Researcher: The target is a transcriptional regulator PadR-like family protein: MSTDLGTAEGMESRELVHFVTQQTRFALINNILQHPEQLPSMYELEELNPSVSEATVYKHVQKLIDAGIVKEVALDDDQRRQGYPWKFYGLTENGREFLDDHNLLAAEETLQQIYKTISDKPEKMVKYENAPRPEDA

The starting minibinder is: SDLVEKLKKKFKKMVGKLIEMIKEAKKGGKKVDFRKIIRKAQNLRWFFVQFLLEVKQSGDPSADIKELIKIFKEAEKELVKVLKQ

In silico complex, binder last:
Amino acid sequence: MSTDLGTAEGMESRELVHFVTQQTRFALINNILQHPEQLPSMYELEELNPSVSEATVYKHVQKLIDAGIVKEVALDDDQRRQGYPWKFYGLTENGREFLDDHNLLAAEETLQQIYKTISDKPEKMVKYENAPRPEDA
Amino acid sequence: SDLVEKLKKKFKKMVGKLIEMIKEAKKGGKKVDFRKIIRKAQNLRWFFVQFLLEVKQSGDPSADIKELIKIFKEAEKELVKVLKQ
Repeated sequence: MSTDLGTAEGMESRELVHFVTQQTRFALINNILQHPEQLPSMYELEELNPSVSEATVYKHVQKLIDAGIVKEVALDDDQRRQGYPWKFYGLTENGREFLDDHNLLAAEETLQQIYKTISDKPEKMVKYENAPRPEDA
Repeated sequence: SDLVEKLKKKFKKMVGKLIEMIKEAKKGGKKVDFRKIIRKAQNLRWFFVQFLLEVKQSGDPSADIKELIKIFKEAEKELVKVLKQ
């Protein structure tokens, strides 16, 4: 009998570890962890993964959302500005706990420090990084 | 074990290469794409995760997962120190 060690959308823990450590999906999780607000926009995720098509980045983000690891958060309608992002992607509480329980959050602060310190970013990247995020995200 | 020592050696080599890239970028005169440094740091994390998974799977009783995590955390501290210089 297999032991059901825990699930997100019907996955056992071993399957979920394999799922989140797939190279592209793990890179996206890293992009979230390294972000100063831990809430990148889709553009920021795409820009940080230039060797992967935009459609593929979008697909993997949706897979992470469907698995309960990532959440989409949005600015209220009255806070949205044309030409600025208003949807952002972060870890769910359950996703963060799962990653922590399996030692997959190691070096979180280091990723953030590297991101802060290495500052030669395209202008649009800086604009999107500095766009306001929802307060309760 | 031969597996653990092989993986530790590769990990240390990757950390050294990342430190070299960071120091080169901070010396000035050379342009190092920030995406390259970020990708190298992420690849190091990914390698370490694969390393832990492989050691767990091997069943090697001499492999202390806590000790391996400690090695990774020590490398993290060195990287942060270099970043702040």

Modeller: Every structure and binding effect here is computed, not measured.

Researcher: What does F72W/L83W do? Both sit in binder helix 3, F72 against target A106 and A107, L83 against target Q113, I114 and T117.

Modeller: Predicted binding is essentially unchanged, so the starting sequence remains the working design. W72 keeps the same partners, while W83 trades target Q113 for I118 and hydrogen-bonds to T117. The larger rings apparently fit without adding much.

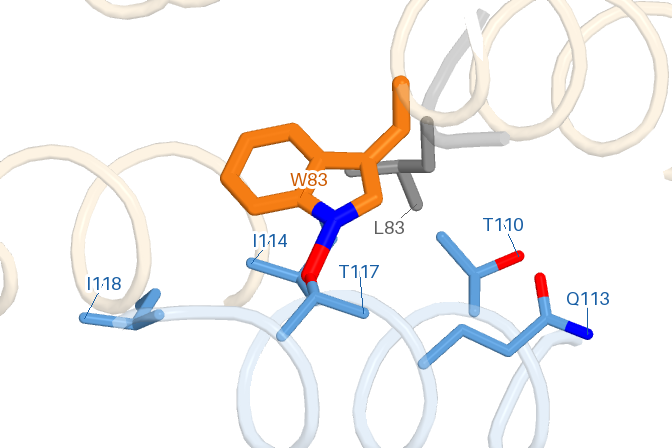
L83W near target I114, T117 and I118, with the old side chain gray, the new orange and the target blue. Dashes in these pictures mark polar contacts in a single prediction; some don't hold up in repeat predictions, and the text doesn't count them.

Researcher: And R45K/L83Y? R45, in helix 2, touches target F26 and L111 and hydrogen-bonds to N30 and the L104 and A106 backbone. L83 is as before.

Modeller: It scores level with the working design and is dropped. K45 preserves those hydrogen bonds, suggesting another long donor can serve. Y83 retains only target T117.

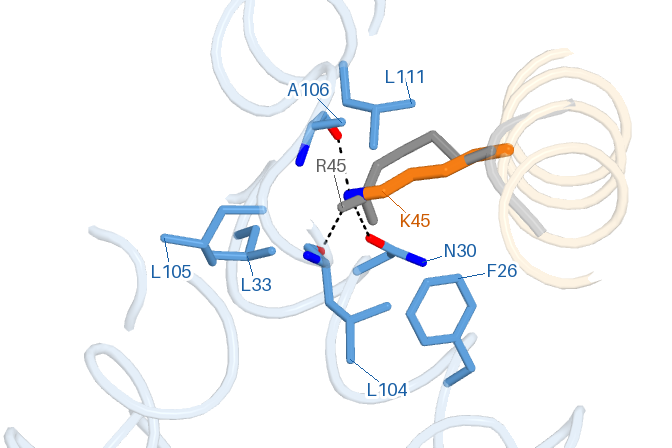
R45K among target F26, N30, L104 and A106.

Researcher: R39F/Q42Y? In helix 2, R39 grazes target L48 and P50, while Q42 rests on target N30 and hydrogen-bonds to Q34.

Modeller: The prediction hardly moves, and neither is kept. F39 finds no steady partner. Y42 lies against target F26, A27 and N30 and bonds to the Q23 backbone, perhaps just exchanging comparable contacts.

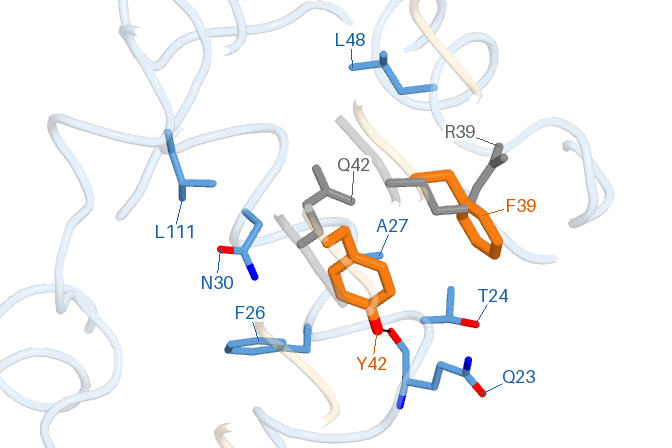
Q42Y/R39F near target Q23, F26, A27 and N30.

Researcher: F48D/V80I? F48, in helix 2, has no stable target contact, and V80, in helix 3, meets target T110.

Modeller: Predicted binding is stronger, and this becomes the working design. D48 has no partner either, and I80 only brushes T110. Binder Q42 gains a hydrogen bond to target N31, but R45 loses some of its own. The contacts don't explain the gain or single out either mutation.

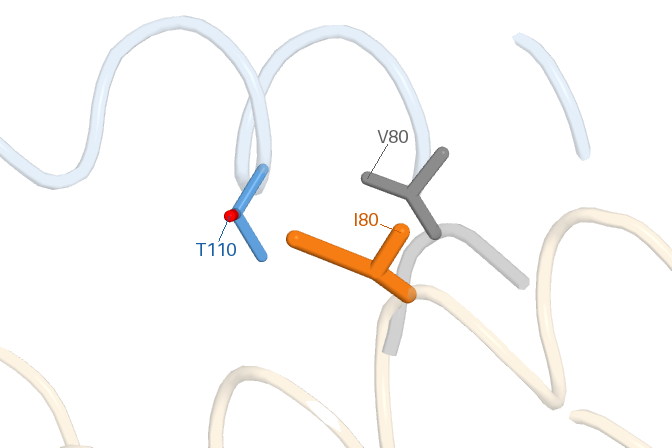
V80I beside target T110.

Researcher: A25L? This helix 1 alanine just reaches target I118.

Modeller: It is expected to be a weaker binder, so A25 stays. L25 packs against I118, but binder I37 loses that residue, and binder F34 and I38 lose target L48. The extra bulk may displace its neighbors.

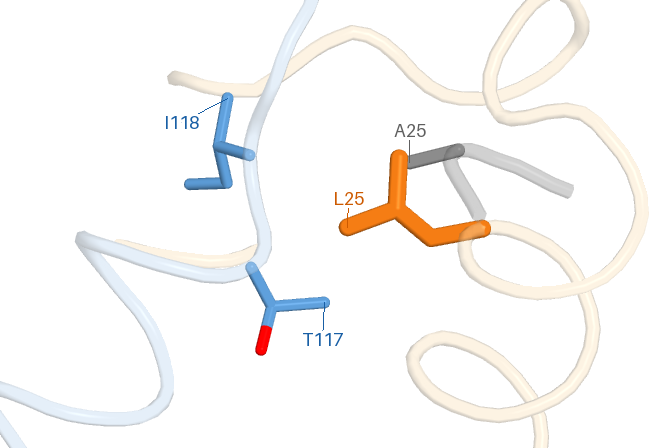
A25L beside target T117 and I118.

Researcher: F34V/E76V? F34, in helix 2, nestles among target L48, I118, K121, P122 and M125. E76, in helix 3, hydrogen-bonds to target T110.

Modeller: Predicted binding is far weaker, and both are discarded. The model cannot place the binder reliably. Valine is probably too short for F34's pocket and cannot make E76's bond, but either loss could be responsible.

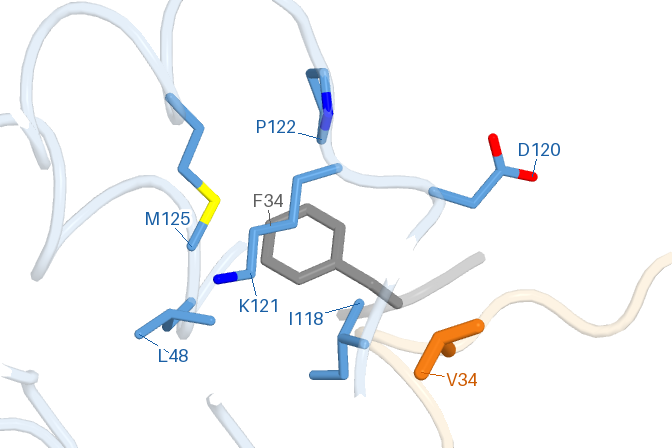
F34V among target L48, I118, K121 and P122.

Researcher: What about L83Y alone? The leucine still covers target Q113, I114 and T117.

Modeller: It scores far below the working design, so leucine stays. Y83 touches target I118 instead, in a shifted pose. Since tyrosine was tolerated alongside R45K in the starting sequence, its cost seems to depend on the surrounding residues.

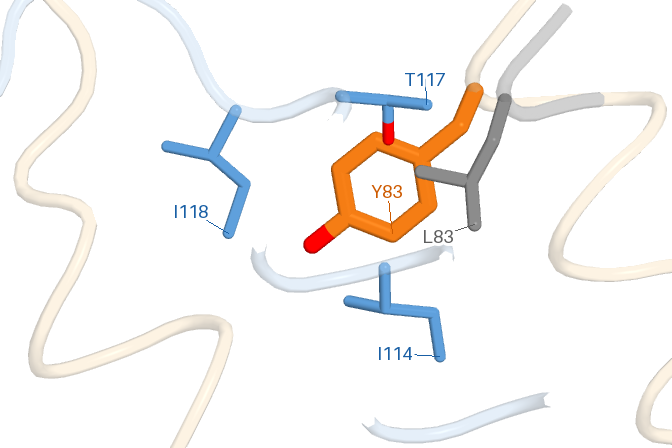
L83Y near target I114, T117 and I118, with the old binder overlaid on the new pose.

Researcher: Q42A? The glutamine now touches target N30 and hydrogen-bonds to N31 and Q34.

Modeller: Predicted binding holds steady, and the mutation isn't adopted. A42 touches only target A27, so those bonds look dispensable, though new packing by binder F34, I38 and I80 may compensate.

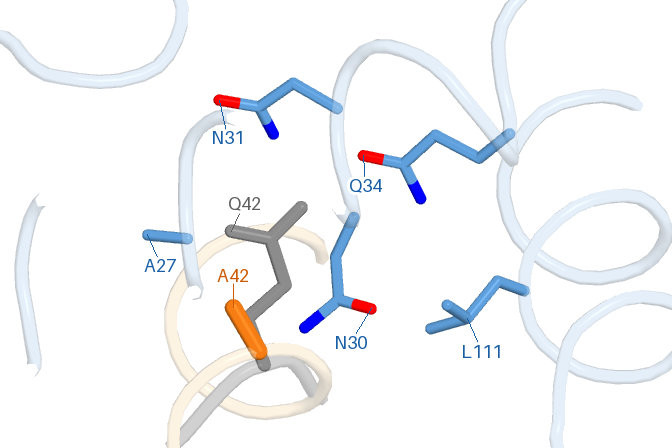
Q42A near target A27, N30, N31 and Q34.

Researcher: R39G/Q50D, both in helix 2? R39 now hydrogen-bonds to target S51, and Q50 skims target T21.

Modeller: The variant scores below the working design and is set aside. Neither replacement holds a target contact, and binder W46 loses its bond to the T21 backbone. Glycine and aspartate both favor helices poorly, which could contribute.

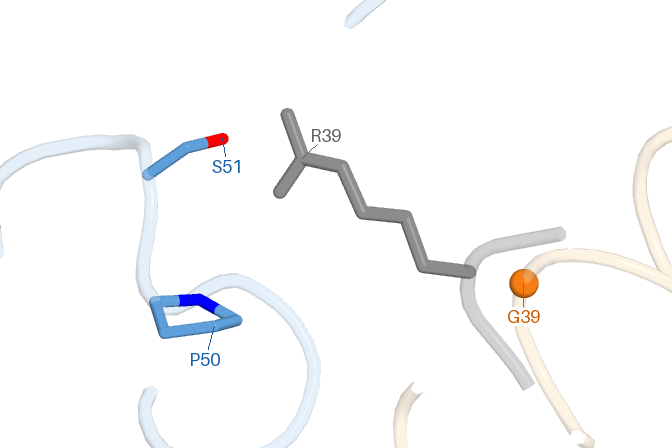
R39G beside target P50 and S51.

Researcher: K26F/R39Q? K26, in helix 1, leans on target T117, and R39 has its bond to target S51.

Modeller: Predicted binding is similar, so nothing carries forward. F26 of the binder still meets T117, and Q39 scarcely reaches S51, suggesting that bond matters little.

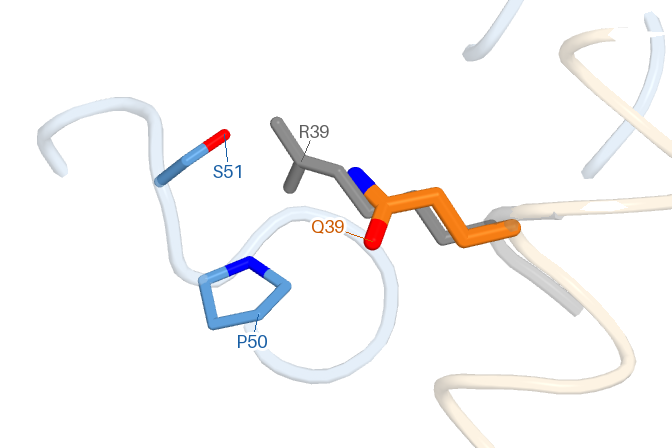
R39Q beside target P50 and S51.

Researcher: L83K, at the leucine lying on target Q113, I114 and T117?

Modeller: A much weaker binder is expected, and L83 is retained. No trustworthy pose emerges. A charge is plausibly costly against the partly nonpolar surface around target I114.

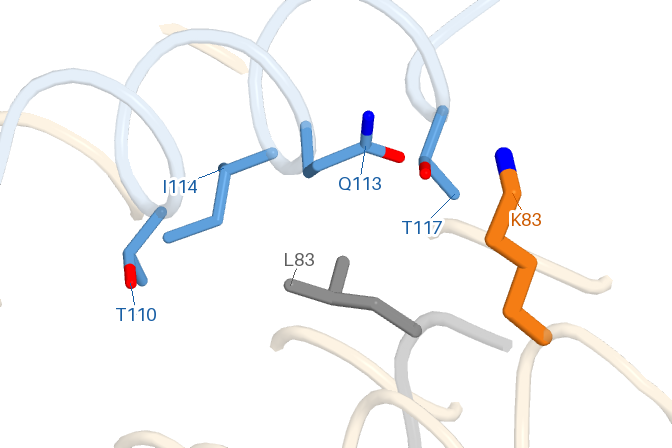
L83K near target Q113, I114 and T117, with the variant overlaid on the earlier pose.

Researcher: K26M/A41I? K26 contacts target T117, while A41, in helix 2, lightly touches target L111 and I114.

Modeller: Predicted binding is weaker, and the pair is dropped. M26 lets go of T117, and I41 presses on I114. Either the lost contact or crowding by the branched isoleucine might account for it.

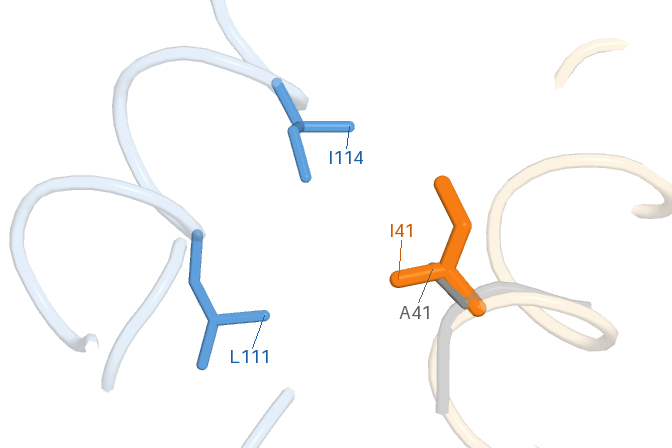
A41I beside target L111 and I114.

Researcher: F34M? That is the ring among target L48, I118, K121, P122 and M125.

Modeller: It scores about even, and phenylalanine stays. M34 keeps target I118 and K121 and adds Y115, so a long, flexible nonpolar chain can apparently replace the ring.

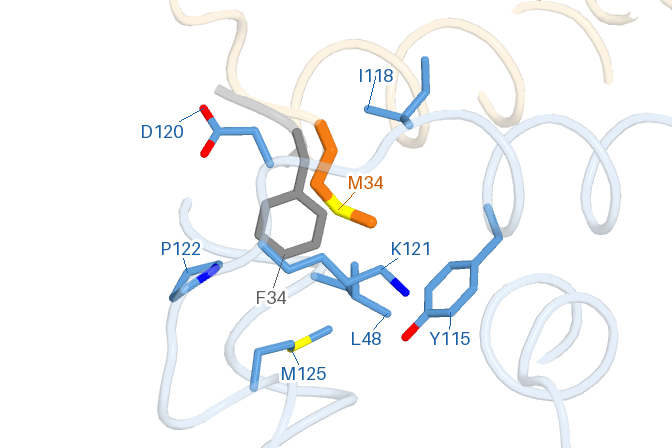
F34M among target Y115, I118 and K121.

Researcher: R45M/L52S? R45 now packs against target F26 and A107 and bonds to the N103 backbone. L52, also in helix 2, grazes target N103.

Modeller: There is no clear predicted difference, and neither is kept. M45 lies against target A107, T110 and L111, while S52 still grazes N103. Nonpolar packing may offset the lost hydrogen bond.

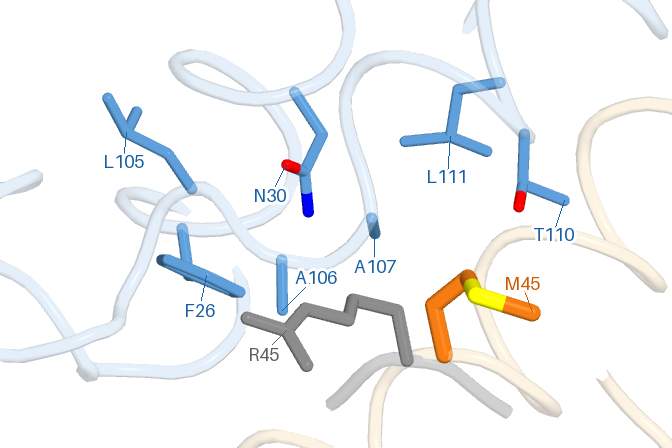
R45M near target A107, T110 and L111.

Researcher: L53G/E76I? L53, in helix 2, rests on target T21, and E76 hydrogen-bonds to target T110.

Modeller: This is expected to bind more weakly, so both original residues remain. G53 loses contact, and I76 touches T110 without bonding. Lost packing, a looser helix or the missing bond could each contribute.

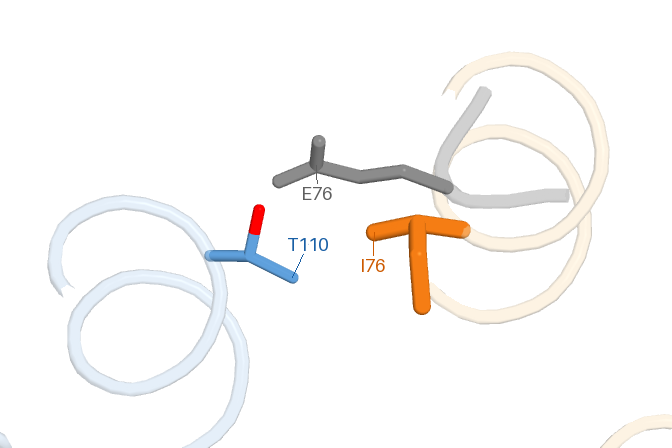
E76I beside target T110, with the old binder overlaid on the new pose.

Researcher: W46L/I80L? W46, in helix 2, packs against target Q23 and F26 and bonds to the T21 backbone. I80 brushes target T110.

Modeller: Predicted binding is comparable, leaving the working design as it is. L46 covers the same target residues without the bond, and L80 reaches target E109, T110 and Q113. Packing may be enough at position 46.

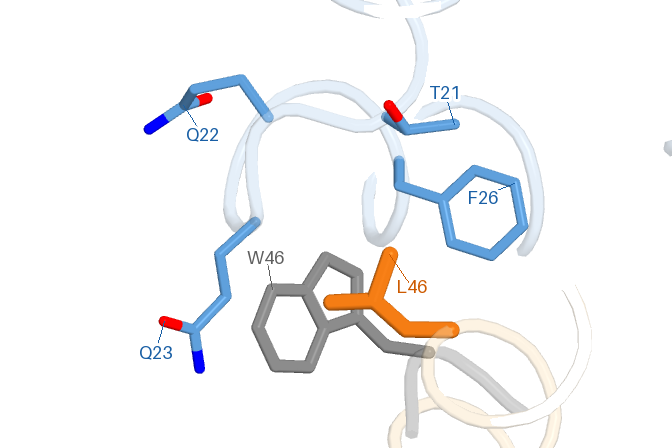
W46L near target T21, Q23 and F26.

Researcher: I37M/Q42R? I37, in helix 2, touches target I118, and Q42 engages target N30, N31 and Q34.

Modeller: It scores below the working design and isn't retained. M37 adds target I114, and R42 bonds to target N31, N49 and the L48 backbone. These plausible contacts don't explain the decline.

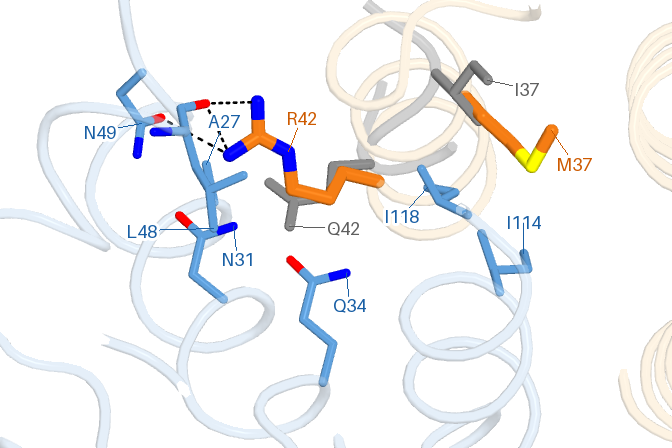
Q42R/I37M near target N31, L48, N49, I114 and I118.

Researcher: Q57E? This helix 2 glutamine hydrogen-bonds to target H18.

Modeller: Predicted binding is stronger, and E57 joins the working design. It keeps the H18 bond and forms a salt bridge with target R14. Adding a complementary charge without changing size is the likely benefit.

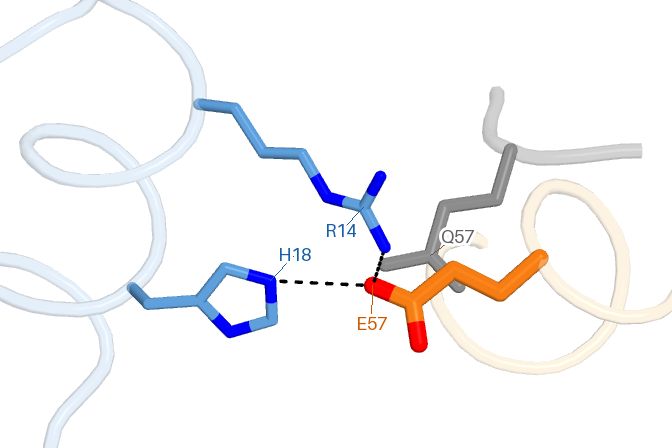
Q57E beside target R14 and H18.

Researcher: W46F/D48Y? W46 still has target Q23, F26 and the T21 backbone, while D48 has no steady partner.

Modeller: The variant is expected to be a stronger binder, and both mutations are kept. F46 packs against target T21 and F26, and Y48 reaches target A106. Binder R45 regains its bonds to target N30 and the A106 backbone. The rings may seat helix 2 better, though their contributions can't be separated.

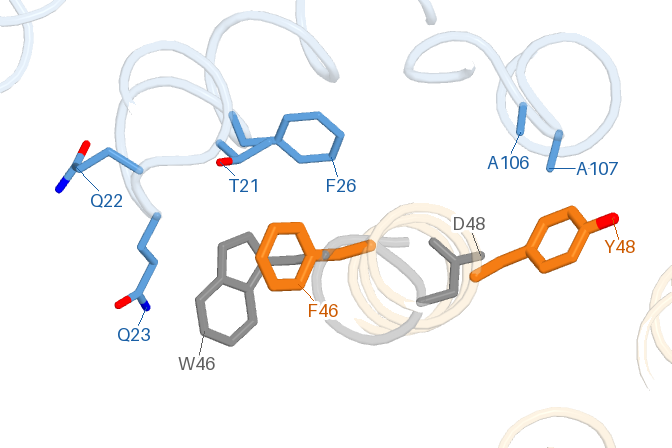
W46F/D48Y near target T21, F26 and A106.

Researcher: Which design is best overall?

Modeller: That one, with W46F/F48Y/Q57E/V80I relative to the start. Its predicted binding is far stronger, with a confidently modelled interface: SDLVEKLKKKFKKMVGKLIEMIKEAKKGGKKVDFRKIIRKAQNLRFFYVQFLLEVKESGDPSADIKELIKIFKEAEKELIKVLKQ

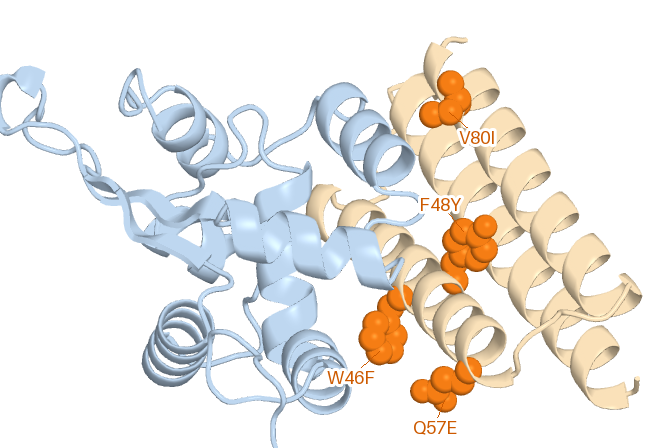
The final complex, with the target pale blue, the binder pale orange and changed side chains as orange spheres.

Researcher: What does this target want from a binder?

Modeller: The predictions favor nonpolar packing from helices 2 and 3. Binder position 34 suits phenylalanine or methionine, joining I37 and I38 around target Y115 and I118. F46 and V49 cover target F26, Y48 meets target A106, and L83 lies over target I114.

Position 45 accepts a long side chain, with arginine bonding to target N30 and nearby backbone. E76 bonds to target T110. Glutamate is favored at 57, although its salt bridge isn't among the final model's main contacts. Position 42 tolerates alanine.

The predictions argue against lysine at 83, tyrosine there in the later background, and leucine at 25. Glycine in helix 2, valine at 34, isoleucine at 41, arginine at 42 and nonpolar residues at 76 are also suspect, but each appears only in paired mutations.